Student: The target is a bacterial MaoC-like domain-containing protein: MAINIEIGQEIPGLSKTAFSPIEQDARNPIHTDEYAQKQGMQGALVPGSTLLSYMLEMLYNTFEEKWLHSGKINISFIGGGAVNGDQITTHGKIKSIDPQEGGNRITLDLWMENQDGVKIMVGEASCLR

The starting nanobody, numbered sequentially, is: QVQLVETGGGLVQAGGSLRLSCAASGNTSGIGIMGWFRQAPGKQRELVAAILWTGITKYADSVKGRFTISRDNTKGSVYLQMNSLKPEDTAVYYCAAMVVYGDGTSDTYWGRGTQVTVSS

Predicted structure:
Amino acid sequence: MAINIEIGQEIPGLSKTAFSPIEQDARNPIHTDEYAQKQGMQGALVPGSTLLSYMLEMLYNTFEEKWLHSGKINISFIGGGAVNGDQITTHGKIKSIDPQEGGNRITLDLWMENQDGVKIMVGEASCLR
Amino acid sequence: QVQLVETGGGLVQAGGSLRLSCAASGNTSGIGIMGWFRQAPGKQRELVAAILWTGITKYADSVKGRFTISRDNTKGSVYLQMNSLKPEDTAVYYCAAMVVYGDGTSDTYWGRGTQVTVSS
């Protein structure tokens, strides 16, 4: 990967329409359309694991094999999460670059926004480059 | 805690096929990425293939078109179908998994490896 590594630069992010087919499995009732209609929601809640997977995809696209070797992530879910149909963007901004054995450890600020600009996940990641 | 166990390695002639399996056990609910790496004698461990929770797959250029990674979400298992094997594919193959815990932190777990030997 030949991206510019500068503090303050964002790595390429992702845009996703959030969706969980698990609602048809009904293993957790908050992930069904029936529950969402009862609560006045537009659609079923998307599991945190699905939202996390969007973030991990962004990180893997930038760090590739190094991500599994040396990647670390620490995130928190905030706000009300996402429902099926929400438009989600992922973001990672370089916060620090620290020399280490095997290269530089790049630390990123992470966040995820919905279509209204509301943050629904925040965190930090690091990986050797 | 997650333990990873690779199976399916062995000796095969060039042009042959093998299927590797990686069984994950323990608290597997937080696995976000699984993958296969390999290490030949005297070389660094290199990525072979990875699969994200969402089913998106990634491959090293050297194996594209010959290897296929897949995942059985019901078993927490990942597989590597290796076709058209070459002597250059000879290596110890390792399964890896990144787990994100309930507190939001992560670890990567590695299996012990399985030997694949491709004779000419």

Tutor: All structures and binding effects here are computed, not measured.

Student: The first round puts valine in place of Ser106 in the binder's CDR3. Serine's backbone and side chain both hydrogen-bond to the backbone of target Ile73. Is binding better or worse?

Tutor: Far worse, by prediction, with no reliable binding arrangement. Valine lacks serine's hydroxyl, and its branching may crowd the target strand.

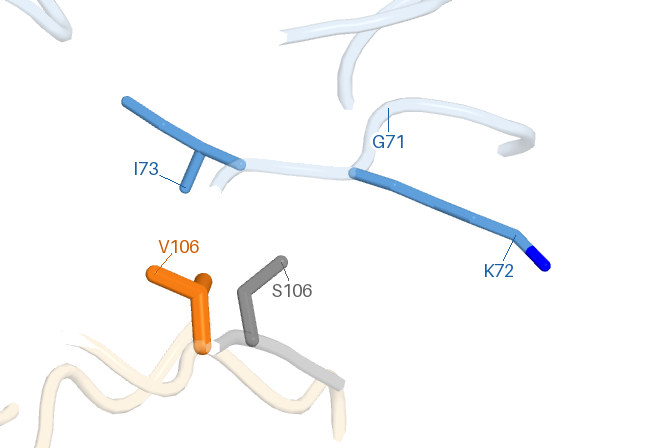
Valine in place of Ser106 near target Gly71, Lys72 and Ile73, with the old side chain gray, the new one orange and target residues blue. Here and below, any dashes link polar atoms that lie close in one sampled model; some don't hold up in repeat predictions, and the text doesn't count them.

Student: Would alanine in place of that same Ser106 be worth keeping?

Tutor: No, predicted binding declines sharply, again without a dependable pose. Alanine adds no bulk, which points to the missing hydroxyl.

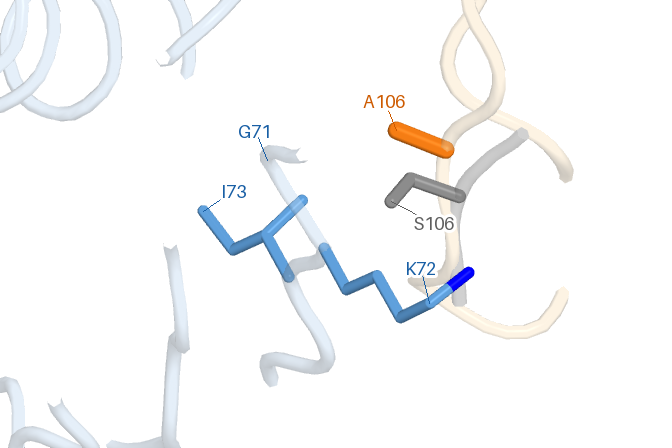
Alanine in place of Ser106, beside target Gly71, Lys72 and Ile73.

Student: Next come valine in place of Ala50 and tyrosine in place of Leu52, both in CDR2, plus tyrosine in place of CDR3's Asp107. The originals respectively touch target Tyr60, touch Glu57 and form a salt bridge with Lys72. Better, worse or the same?

Tutor: Much worse in the prediction, with no convincing placement. Crowding or the lost charge pair could be responsible, but no single substitution can be blamed.

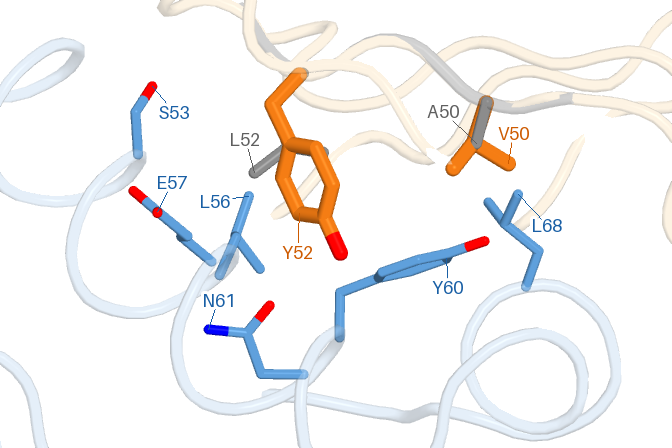
Valine in place of Ala50 and tyrosine in place of Leu52, overlaid on the earlier pose near target Glu57 and Tyr60.

Student: CDR1's Ile33 rests against target Leu56 and Leu68. How would you classify binding with tryptophan in its place?

Tutor: Greatly decreased, as modelled, and no clear complex emerges. The double ring is probably too large for this hydrophobic spot.

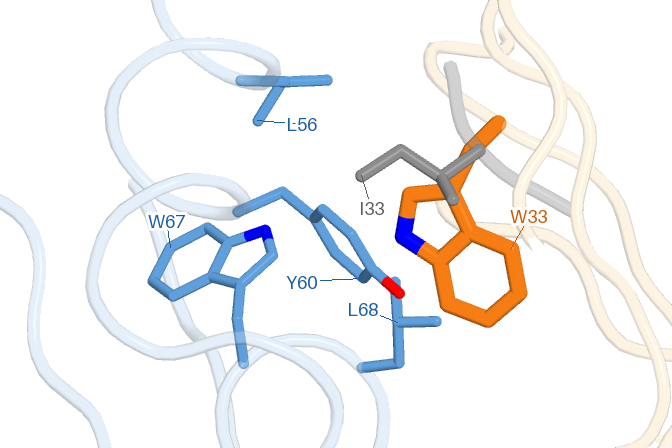
Tryptophan in place of Ile33, near target Leu56, Tyr60, Trp67 and Leu68.

Student: Take glutamine in place of Gly32, arginine in place of Ile56 and glutamine in place of Met98, one per CDR. The glycine grazes target Leu56, the isoleucine touches Glu57, and the methionine contacts Trp67 and Gly71. Good idea or bad?

Tutor: Good idea: predicted affinity rises, and this becomes the best design so far. Gln32 hydrogen-bonds to the backbone of target Ser49 and lies against that helix's Leu52 and Leu56. Arg56 forms a salt bridge with target Glu57, and Gln98 hydrogen-bonds to target Trp67. Adding polar bonds while keeping packing plausibly helps, though the credit cannot be divided.

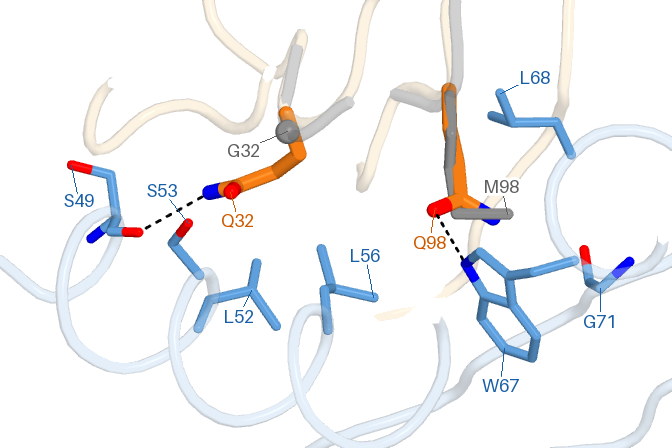
Glutamines in place of Gly32 and Met98, with target Ser49, Leu52, Leu56 and Trp67.

Student: How would binding shift with phenylalanine in place of Leu52, aspartate in place of Gly104 and glycine in place of Ser106? Those binder residues respectively touch target Glu57, pair backbones with Ile75 and bond to Ile73.

Tutor: It would likely weaken. Phe52 reaches target Leu56, Glu57 and Tyr60, but Asp104 and Gly106 only brush the strand, losing both backbone pairings. That loss may outweigh the extra packing.

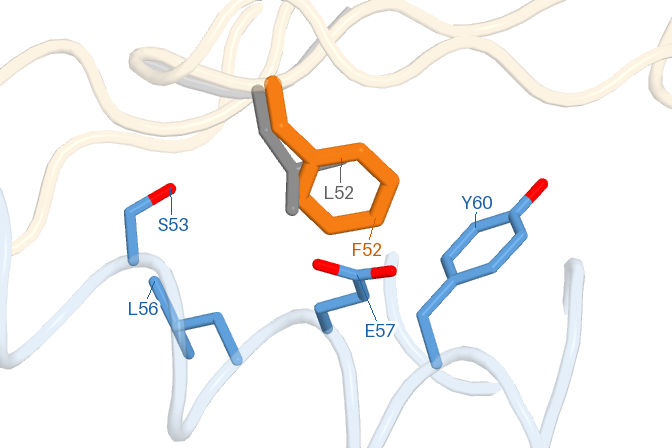
Phenylalanine in place of Leu52, among target Ser53, Leu56, Glu57 and Tyr60.

Student: Valine in place of Ser106 returns, now on the best design so far, where serine still bonds to target Ile73. Better or worse?

Tutor: Far worse again, with no trustworthy predicted pose. The gains elsewhere apparently cannot replace serine's hold.

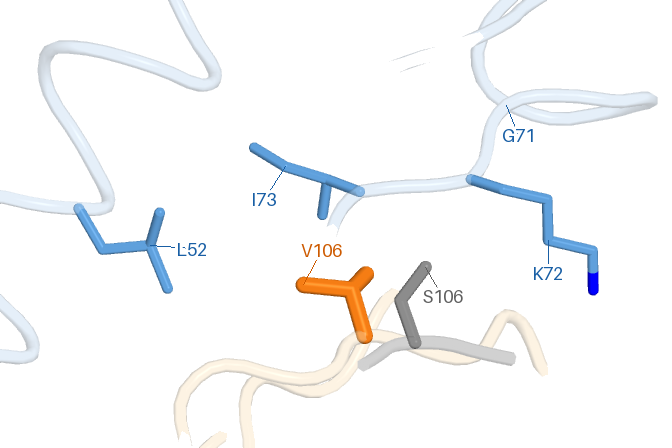
Valine in place of Ser106, near target Leu52, Gly71, Lys72 and Ile73.

Student: Would tyrosine in place of Arg56, isoleucine in place of Thr105 and aspartate in place of Ser106 be worth adopting? The originals engage target Glu57, Asn74 and Ile73, respectively.

Tutor: No, computed binding declines. Tyr56 trades the salt bridge for a hydrogen bond to target Asn61. Ile105 lies against target Trp67 and Gly71 through Ile73, while Asp106 has no lasting contact. The loop seems to slip out of its pairing with Ile73.

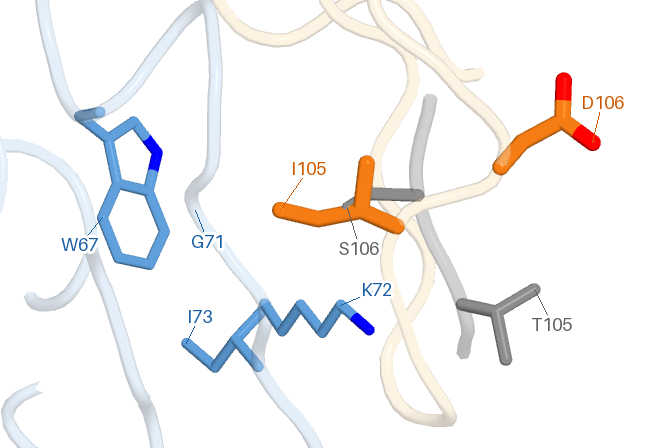
Isoleucine in place of Thr105 and aspartate in place of Ser106, near target Trp67 and Gly71 through Ile73, with the old binder overlaid on the new pose.

Student: Binder Gly104 pairs backbones with target Ile75. Is phenylalanine in its place better, worse or the same?

Tutor: Much worse, and the prediction finds no credible arrangement. Since the aspartate variant also lost this pairing, the position may need glycine's small size or flexibility.

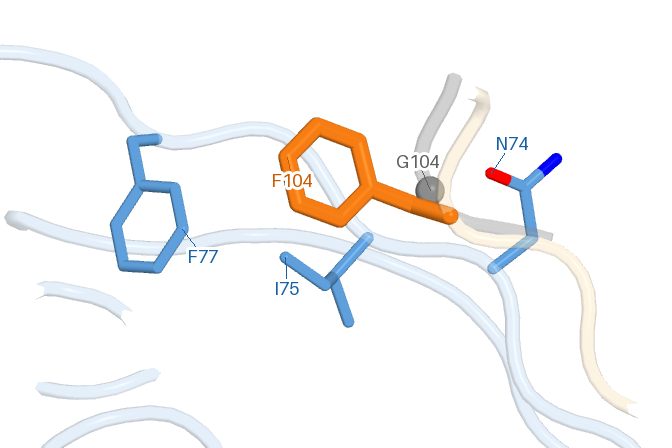
Phenylalanine in place of Gly104, by target Asn74, Ile75 and Phe77.

Student: CDR1's Gly30 makes no consistent target contact. Is binding increased, decreased or unchanged with leucine in its place?

Tutor: Decreased, in the prediction. Leucine makes no consistent contact either, so contacts don't explain it; the loop's shape might change.

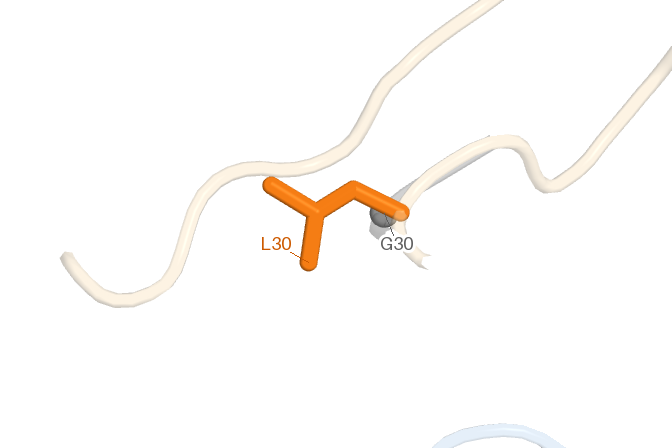
Leucine in place of Gly30, with no target residue close enough to draw.

Student: CDR2's Lys58 leans on target Tyr60 and hydrogen-bonds to Asn61. Is aspartate in its place a good idea?

Tutor: Yes, predicted affinity rises, so it is carried forward. Asp58 touches and hydrogen-bonds to target Tyr60, which binder Leu52 now touches too. Binder Arg56 takes over the bond to target Asn61 but loses its salt bridge, and binder Leu47 loses a hydrogen bond to target Glu65. A short acceptor probably suits the tyrosine's hydroxyl.

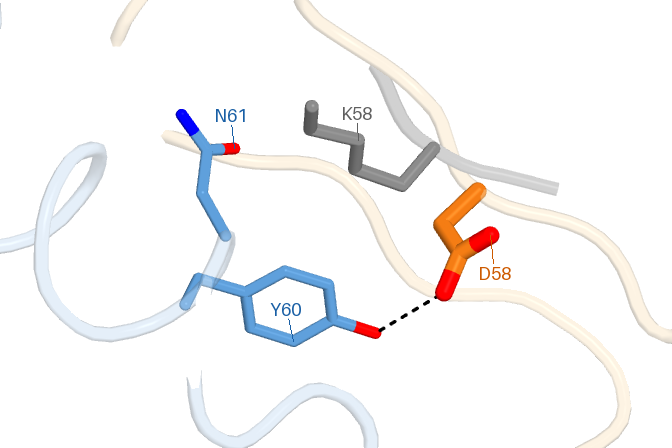
Aspartate in place of Lys58, beside target Tyr60 and Asn61.

Student: CDR3's Thr108 hydrogen-bonds to the backbone of target Leu68. How would binding shift with proline in its place?

Tutor: It is expected to weaken greatly. Proline only skims that leucine. It cannot donate a hydrogen bond, and its ring may also distort the loop.

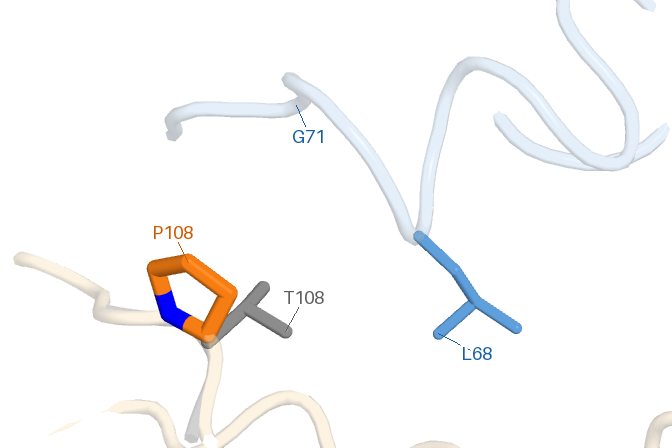
Proline in place of Thr108, near target Leu68 and Gly71.

Student: Binder Ala50 sits against target Tyr60. Does tryptophan in its place leave binding better or worse?

Tutor: Far worse, as computed. Trp50 still touches target Tyr60, but binder Leu52 no longer does, and Arg56 regaining its salt bridge doesn't compensate. Space here seems tight, consistent with the earlier valine variant.

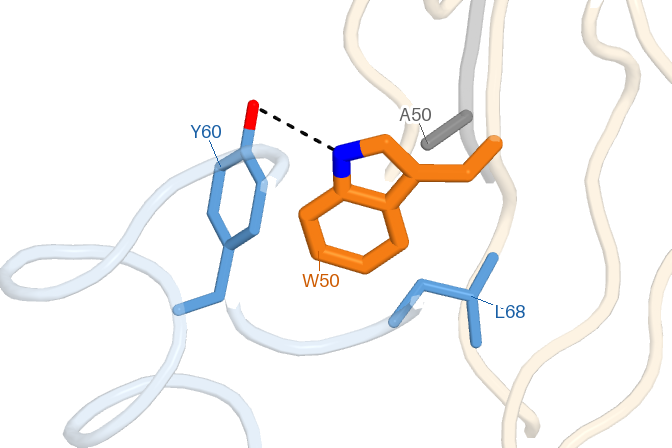
Tryptophan in place of Ala50, with target Tyr60 and Leu68.

Student: Would asparagine in place of Asp58, serine in place of Val100 and tyrosine in place of Asp107 be worth keeping? The originals bond to target Tyr60, touch target Leu52 and pair with target Lys72.

Tutor: No, predicted binding falls steeply, leaving no settled pose. Two negative charges and a hydrophobic side chain go together, so the cause is unresolved.

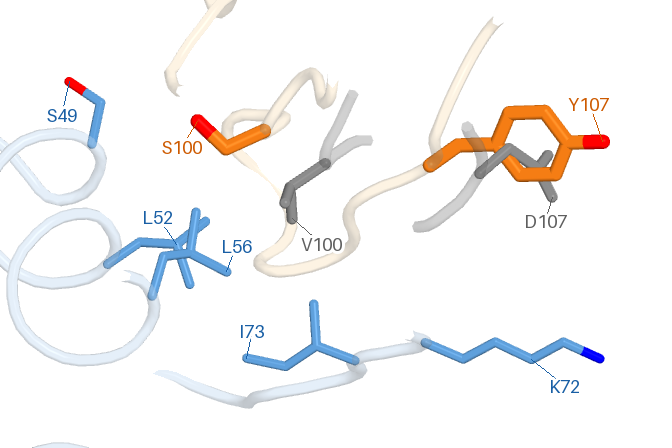
Serine in place of Val100 and tyrosine in place of Asp107, near target Leu52, Lys72 and Ile73.

Student: Binder Ser106 currently hydrogen-bonds to target Lys72 as well as Ile73. Is arginine in its place better, worse or the same?

Tutor: Much worse, by prediction. Arginine bonds instead to the backbones of target Leu68 and Gly71, while binder residues 104, 105 and 107 lose their holds on the strand. The long side chain probably pries the loop away.

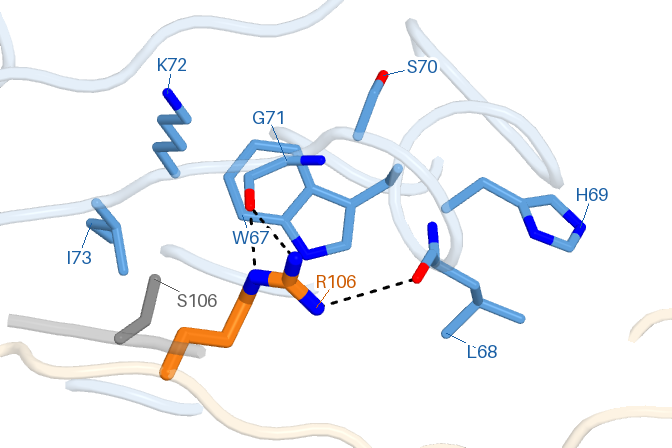
Arginine in place of Ser106, along target Trp67 through Ile73.

Student: CDR2's Trp53 rests on target Ser53. How would you classify binding with asparagine in its place?

Tutor: Increased, as modelled, so it is kept. Asparagine hardly touches that serine, but binder Thr54 now meets target Glu57, which binder Arg56 leaves. Removing the bulky ring may let the loop settle closer.

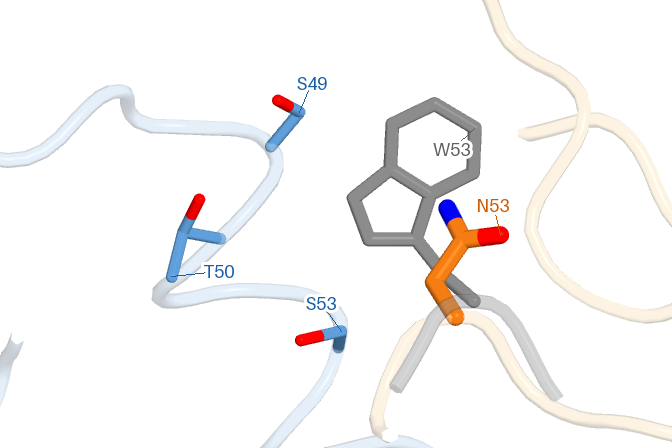
Asparagine in place of Trp53, near target Ser49, Thr50 and Ser53.

Student: Which design is best overall?

Tutor: The one carrying Gln32, Asn53, Arg56, Asp58 and Gln98, predicted to bind far better than the start, with a confidently modelled interface: QVQLVETGGGLVQAGGSLRLSCAASGNTSGIQIMGWFRQAPGKQRELVAAILNTGRTDYADSVKGRFTISRDNTKGSVYLQMNSLKPEDTAVYYCAAQVVYGDGTSDTYWGRGTQVTVSS

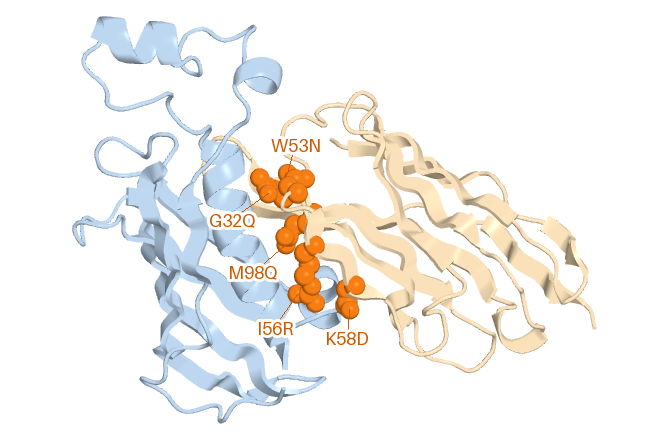
The final complex, with the target pale blue, the binder pale orange and the substituted side chains as orange spheres.

Student: What does this target want from a binder?

Tutor: The predictions favor CDR3 lying along the target's Lys72 to Ile75 strand, with glycine at binder position 104 and, most clearly, serine at 106. They favor threonine at 108, bonding to target Leu68. Asp107 pairs with target Lys72, though it is never changed alone.

Against the target's helices, they favor modest hydrophobic side chains at binder positions 33 and 50, aspartate at 58 for target Tyr60, and asparagine over tryptophan at 53. Gln32, Arg56 and Gln98 add hydrogen bonds, but are supported only as a group.

They disfavor large rings at 33, 50 and 104, proline at 108, leucine at 30, and extra contacts gained at the expense of the strand pairing.